# Minibinder design against a Streptomyces GAF domain-containing protein

Target sequence: MLSAALNRVLEITQTGMGNVQLAESGRLRMVRHSGLAREFTSYFAFVDQQTTSCAQAAEQRRQVTVRDVATEDVFDEGSRQVILRAGSRGCHSVPLVNRAGVAIGMVSSHHERPLPGFSPAQLRVLETSGVMVGRWLSRHRRTVVLDALAHLHTAATAQR

Starting binder: DLSDLLPEDQEQALIPINLFLYFLNAGIKNPKTSRRDLIDFILFFPDFFEDEVIKPAKRRAAQ

Here is the predicted structure of the unmutated complex.
């Protein structure tokens, strides 16, 4: 599911560079990436600061477009340089939102050139993707937890 | 059936349907996708579509 979500976002935004992050204990953990250098993926393996486009999208619970990484105030200098060295001049982040509208993950695209912005039609498809995947992921996690608890209960009773 | 919805809502309902088909096909093609995960996604979509697309659109049409 997450790889398919990344691929769909990359198709809509017309780039080969992007990543997926999941919310985990108050931070974002990178769980998928495509077309991004090891320096980038190692630097952003865990994000717990509000100084990136993905962190802002998670906080605002809406899509965030950074038209030009070189000039946007949203990045601290260390983050900006890592992004620029990866070849990213523009980026766009789409939150994966649960039933309550809380961002439980993020899908981001990275672009070699500054972005002019996206059409309302593109933004609608991107938003719908984020809601569908976020709602499915929230439901799927609940199912996995319930199945794991049921397995542990069965194993415990079988030992008796 | 979408026929009870406003014309704009009928058109916009195609977006989540097309995305469902996209993700379903991607799951079928991926050899790491378990049969259980695929079935869970198929069962998920009707509830999602009803709650997030159909019910809100019916409320708008009734106003």
């Amino acid at each position: 599911m997450l790889s398919a979500a990344l691929n769909r976002v990359l198709e809509i935004t017309q780039t080969g560079m992007g990543n997926v992050q999941l919310a985990e204990s108050g931070r974002l953990r990178m769980v998928r990436h495509s077309g991004l250098a090891r320096e980038f993926t190692s630097y952003f393996a865990f994000v717990d600061q509000q100084t990136t486009s993905c962190a802002q999208a998670a906080e605002q619970r809406r899509q965030v477009t950074v038209r030009d990484v070189a000039t946007e105030d949203v990045f601290d200098e260390g983050s900006r340089q890592v992004i620029l060295r990866a070849g990213s001049r523009g980026c766009h982040s789409v939150p994966l939102v649960n039933r309550a509208g809380v961002a439980i993950g993020m899908v981001s695209s990275h672009h070699e050139r500054p972005l002019p912005g996206f059409s309302p039609a593109q933004l609608r498809v991107l938003e719908t993707s984020g809601v569908m995947v976020g709602r499915w992921l929230s439901r799927h996690r609940r199912t996995v937890v319930l199945d794991a608890l049921a397995h542990l209960h069965t194993a415990a009773t079988a030992q008796r | 059936d979408l026929s009870d919805l406003l014309p704009e809502d009928q058109e916009q309902a195609l977006i989540p349907i097309n995305l469902f088909l996209y993700f379903l096909n991607a799951g079928i093609k991926n050899p790491k996708t378990s049969r259980r995960d695929l079935i869970d996604f198929i069962l998920f979509f009707p509830d999602f579509f009803e709650d997030e697309v159909i019910k809100p659109a019916k409320r708008r049409a009734a106003q």

All structures and binding outcomes here are computed predictions, with no affinity measurements behind them.

## The helical contact faces

The F44→Q mutant is expected to bind more weakly than the current lead, which at this point is the starting binder. In binder helix 2, F44 lies against the target's M132, R135, W136 and R139. Glutamine keeps only W136, adding a hydrogen bond to its backbone, while the binder's F20 and F41 pick up contact with M132. These gains apparently cannot replace the broad nonpolar face of the ring.

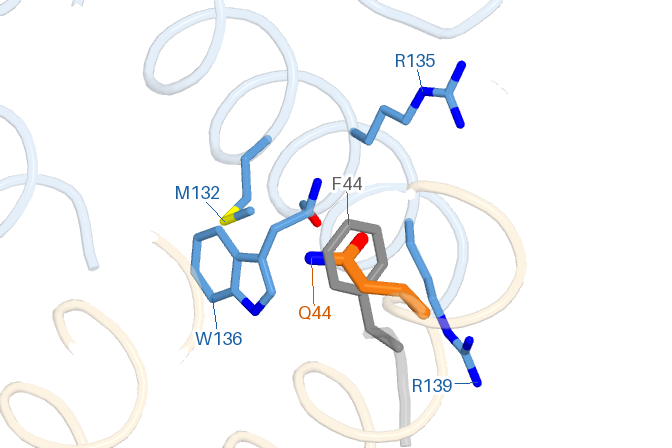
F44→Q beside target M132, R135, W136 and R139, with the old side chain in gray, the new one in orange and target residues in blue. These views use one predicted model apiece and draw its polar contacts as dashes; the description keeps to bonds found in a majority of the models.

L19→F, in helix 1, is predicted to impair binding. Leucine nestles among the target's R8, V125, T128, S129 and M132, whereas the mutant cannot be placed reliably on the target. A rigid aromatic ring may be too bulky for this site.

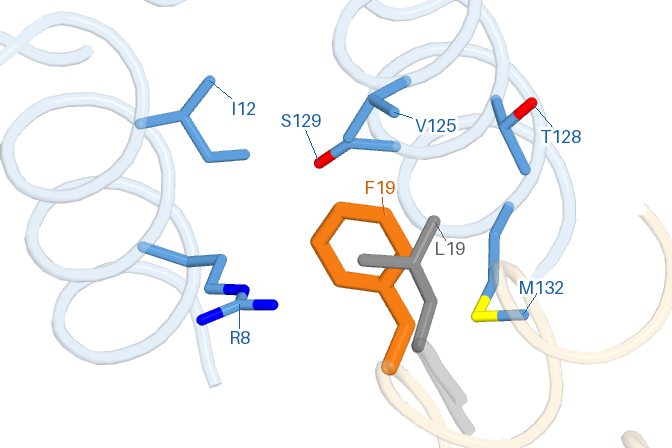
L19→F among target R8, I12, V125, T128, S129 and M132.

D37→S against the current lead is a predicted tie. The helix 2 aspartate only grazes the target's H140, and serine brushes H140 and W136, while the binder's D40 gains a hydrogen bond to H140. The charge at position 37 seems dispensable, and the lead is unchanged.

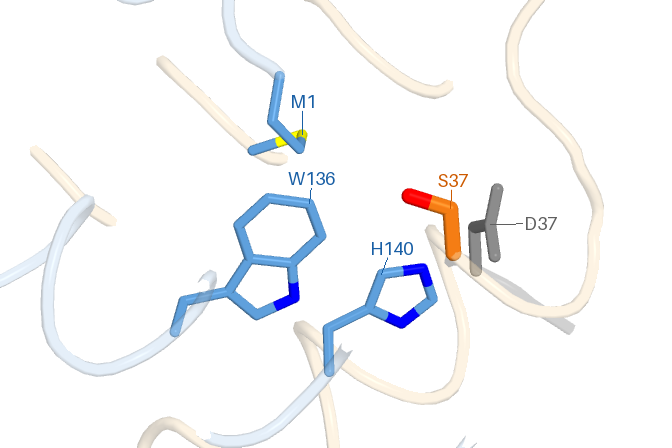
D37→S near target M1, W136 and H140.

The F23→A mutant is expected to bind far more weakly than the current lead. From helix 1, F23 covers a nonpolar patch formed by the target's M1, A4, A5, M132 and V133. With alanine, the model finds no dependable binding arrangement. A methyl group presumably leaves too much of the patch bare, which suggests that the ring anchors the interface.

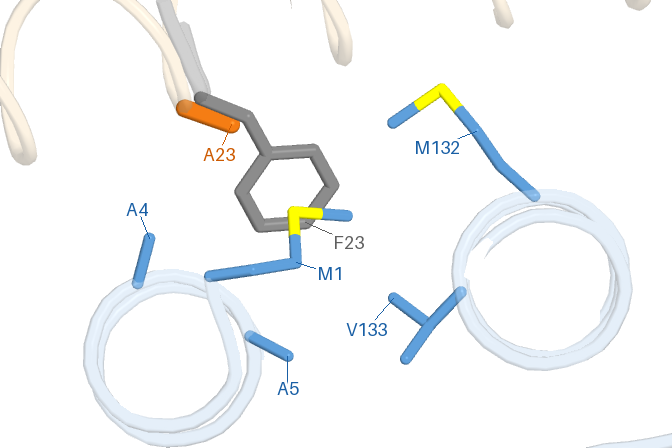
F23→A at target M1, A4, A5, M132 and V133.

## Along helix 1

P16→I is predicted to weaken binding. Both side chains rest on the target's T128, but in the mutant the binder's I15 loses target V125, and its F44 and F45 lose target M132. The larger hydrocarbon side chain may shift how the two helices sit, costing contacts elsewhere without reaching a new partner.

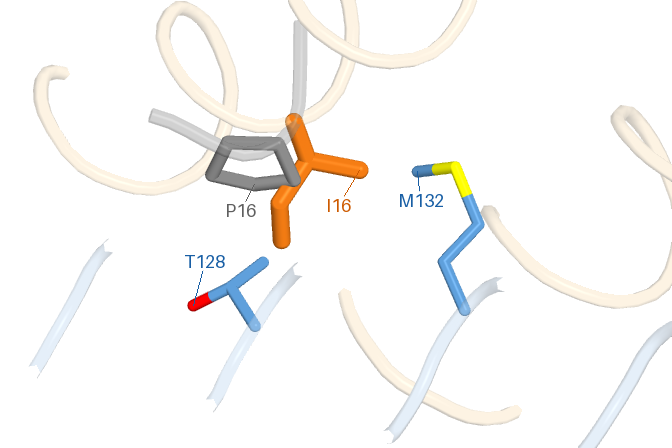
P16→I beside target T128 and M132.

G27→L against the current lead gives a predicted advantage to the mutant. Glycine has no lasting contact with the target, while leucine reaches its M1, and the binder's D40 comes to rest against target W136. Leucine plausibly extends the nonpolar surface next to F23, and it generally suits a helix better than glycine does. The mutation is carried forward in the new lead.

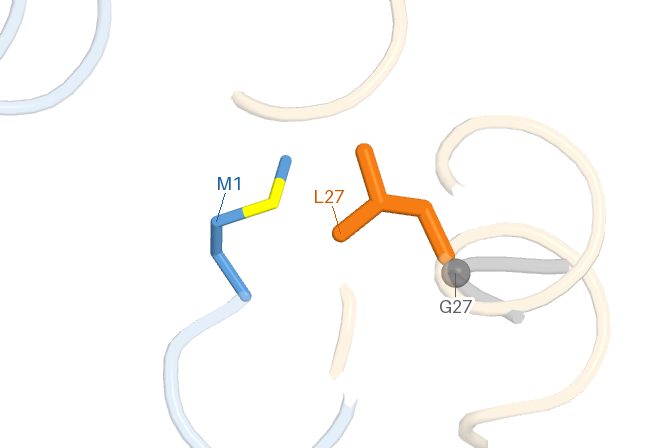
G27→L next to target M1.

## Helix 2 and the loop before it

The E50→I mutant is expected to bind on par with the current lead. Neither side chain at this helix 2 position holds a contact with the target, so the added hydrophobic surface has nothing there to cover. The binder's D40 loses its contact with target W136 at no evident cost. The mutation is not kept.

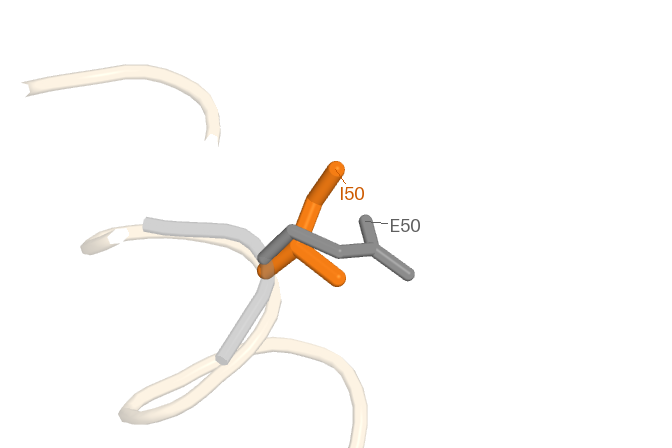
E50→I, with no target residue close enough to draw.

S34→T makes essentially no difference to predicted binding. This is a conservative exchange in the loop leading into helix 2, and neither residue engages the target steadily. The lead keeps serine.

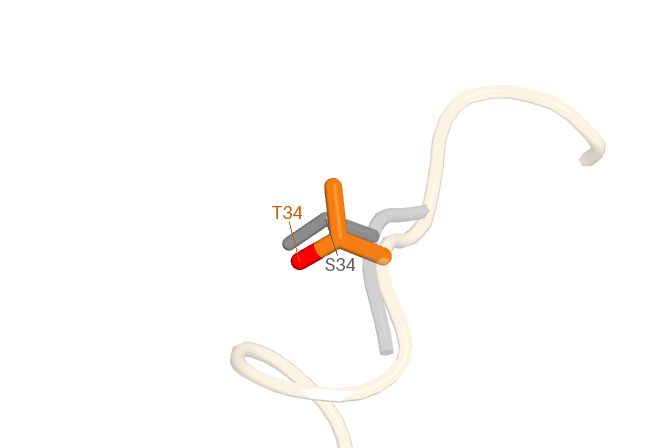
S34→T, with no target residue within drawing range.

## Helix 1 opposite the target's R124 to M132

For F20→L, the predicted advantage lies heavily with the current lead. Phenylalanine and leucine both merely skim the target's M132. In the mutant, the binder's L19 loses target V125 and its Y22 gains a hydrogen bond to the backbone of target A4. These small shifts do not explain so large a loss. The ring may help support the binder's own fold or the neighboring residues that face the target.

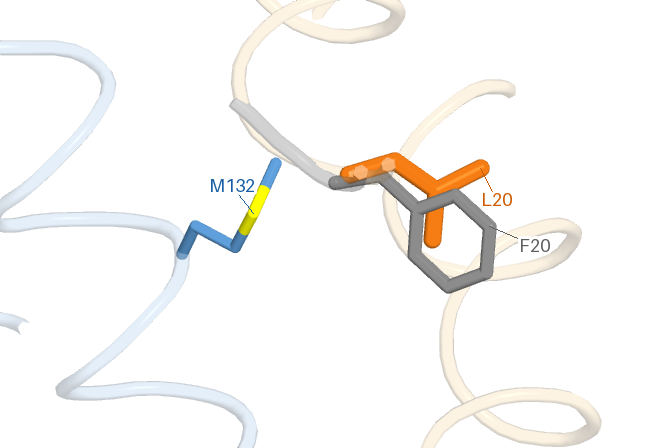
F20→L near target M132.

The I15→R mutant is expected to bind far more weakly than the current lead. Isoleucine sits against the target's R124, V125 and T128. Arginine gives up that packing and brings its positive charge close to R124, and the binder's P16 also loses target T128. Charge repulsion and the loss of a close nonpolar fit are both likely contributors.

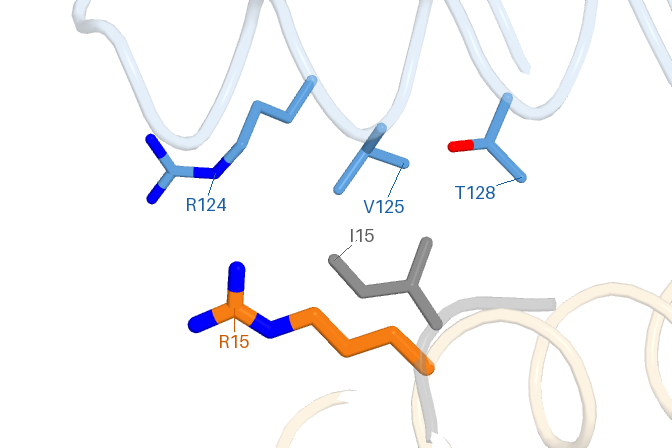
I15→R opposite target R124, V125 and T128.

P16→T is predicted to improve binding. Proline leans on the target's T128, whereas threonine makes only light contact with T128 and M132. Elsewhere, the binder's Q12 gains a hydrogen bond to T128 and its F20 settles against M132, although F44 loses M132 and D51 loses a salt bridge to target R135.

The benefit therefore looks indirect. Simply removing proline from the helix cannot account for it, since isoleucine does that too and fares worse. The smaller, more polar threonine may let its neighbors seat more favorably. It joins L27 in the current lead.

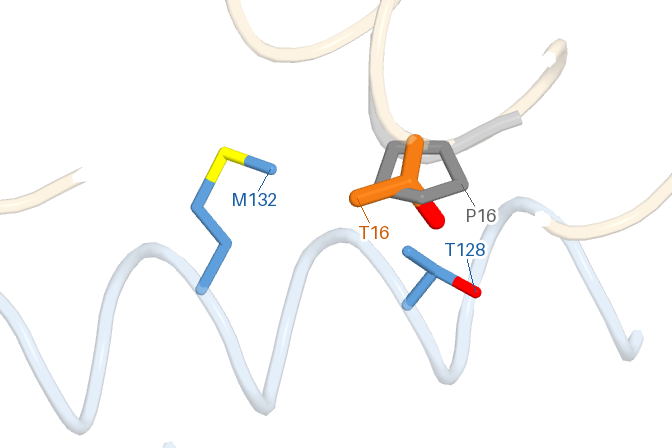
P16→T beside target T128 and M132.

## The binder's N-terminal region and the start and middle of helix 2

R35→L against the current lead comes out strongly in the lead's favor for predicted binding. R35, at the start of helix 2, has no persistent target contact, yet the leucine mutant yields no trustworthy model of the complex. The interface contacts offer no explanation. One possibility is that the arginine helps stabilize the binder itself.

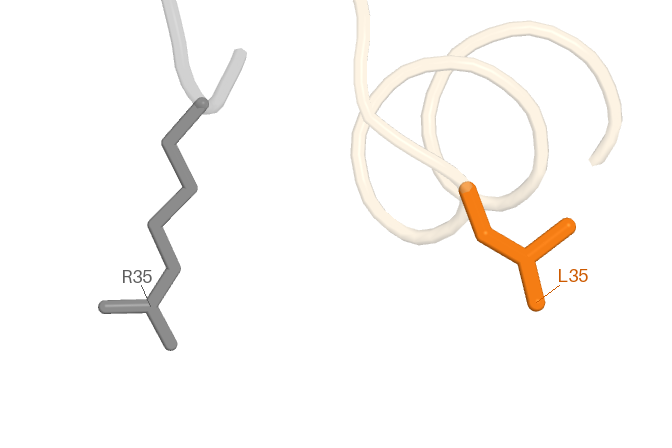
R35→L, with the mutant laid onto the earlier design's pose and no target residue close enough to draw.

The L43→D mutant is expected to bind about as well as the current lead. Both side chains only brush the target's R139 from helix 2. Aspartate could in principle pair with that arginine, but no salt bridge appears in the model, so a nearby opposite charge seems insufficient by itself. The lead retains leucine.

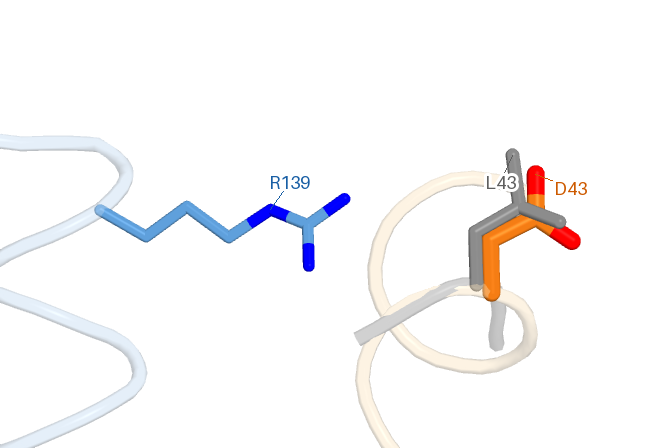
L43→D near target R139.

E11→K, in the binder's helix 1, leaves computed binding about the same. Glutamate forms a salt bridge with the target's R124, while lysine makes only glancing contact with it, and the binder's D40 loses target W136. That even a charge reversal is tolerated suggests the bridge contributes little, as is common for pairs exposed to water. Glutamate stays in the lead.

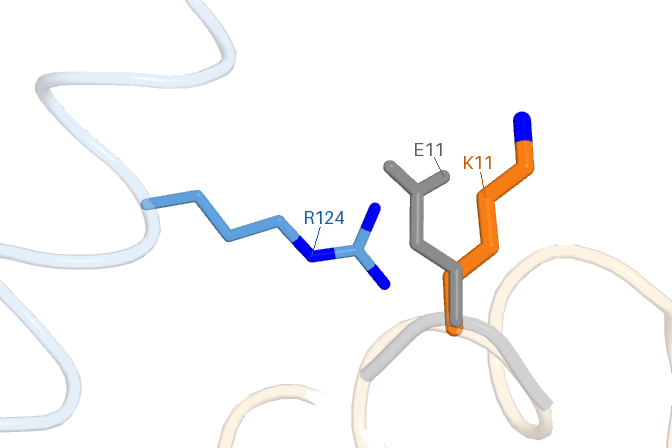
Binder E11→K next to target R124.

D1→S against the current lead gives the predicted advantage to the mutant. Neither residue at the binder's N-terminus has a steady target contact. In helix 2, however, R36 now rests against the target's D147 as well as pairing with its charge, and F44 regains target M132. How the mutation produces these distant changes is unclear. It is carried forward alongside T16 and L27.

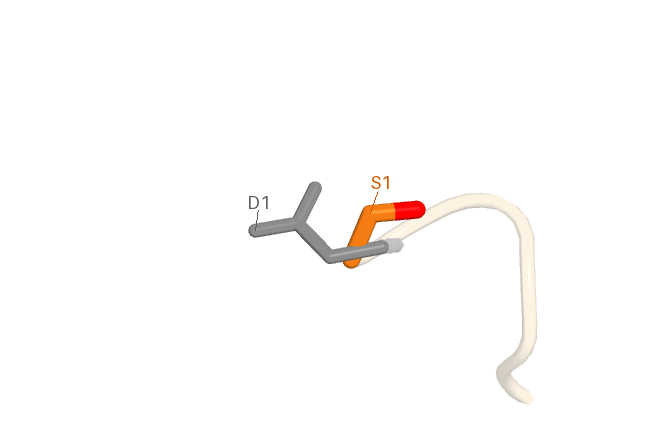
D1→S, with no target residue near enough to show.

The I15→W mutant is expected to bind much more weakly than the current lead. Tryptophan meets the same target residues as isoleucine: R124, V125 and T128. Around it, though, the binder's E11 loses its salt bridge to R124, Q12 its hydrogen bond to T128, and F20 its contact with M132. The bulky ring may prop helix 1 away from the target. Together with the arginine mutant, this points to a site that prefers a compact nonpolar side chain. Isoleucine is kept.

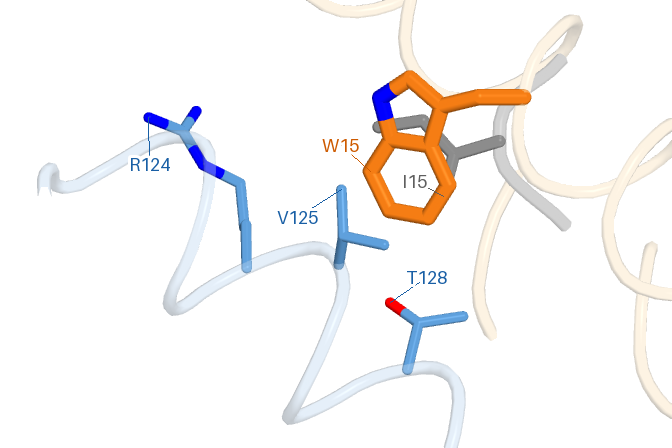
I15→W opposite target R124, V125 and T128.

## The complete interface

The best design carries D1→S + P16→T + G27→L. It is predicted to bind far better than the starting binder, and its interface is modelled with confidence.

Final binder: SLSDLLPEDQEQALITINLFLYFLNALIKNPKTSRRDLIDFILFFPDFFEDEVIKPAKRRAAQ

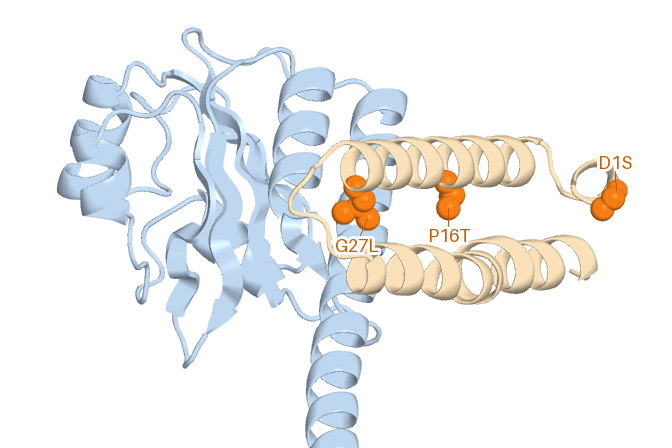
The whole final complex, with the target in pale blue, the binder in pale orange and the side chains that differ from the start as orange spheres.

The predictions favor a closely fitted nonpolar core presented by both binder helices. On helix 1, that means compact aliphatic side chains at 15 and 19, facing the target's V125 and T128, and an aromatic ring at 23 over the patch around target A4, A5, M132 and V133. Leucine at 27 extends the core to target M1. On helix 2, phenylalanine is preferred to glutamine at 44, across target M132 and W136. The binder's F41 and F48 flank it in the model but are untested.

Polar contacts border this core. In the final model, the binder's D47, D51 and E52 pair with the target's R139, R99 and R135, respectively. Binder R36 pairs with target D147, Y22 hydrogen-bonds to target E11, and Q12 to target R124 and T128. None of these binder residues is mutated here, so their individual value is unknown. The tolerated changes at binder positions 11 and 37 show that a modelled polar contact need not be essential.

The predictions also favor threonine at binder position 16, serine at 1, and keeping F20 and R35, all of which seem to matter beyond their direct contacts. They argue against added bulk at 15, 16 or 19, a positive charge at 15 beside target R124, and replacing the rings at 20, 23 or 44 with smaller or polar side chains.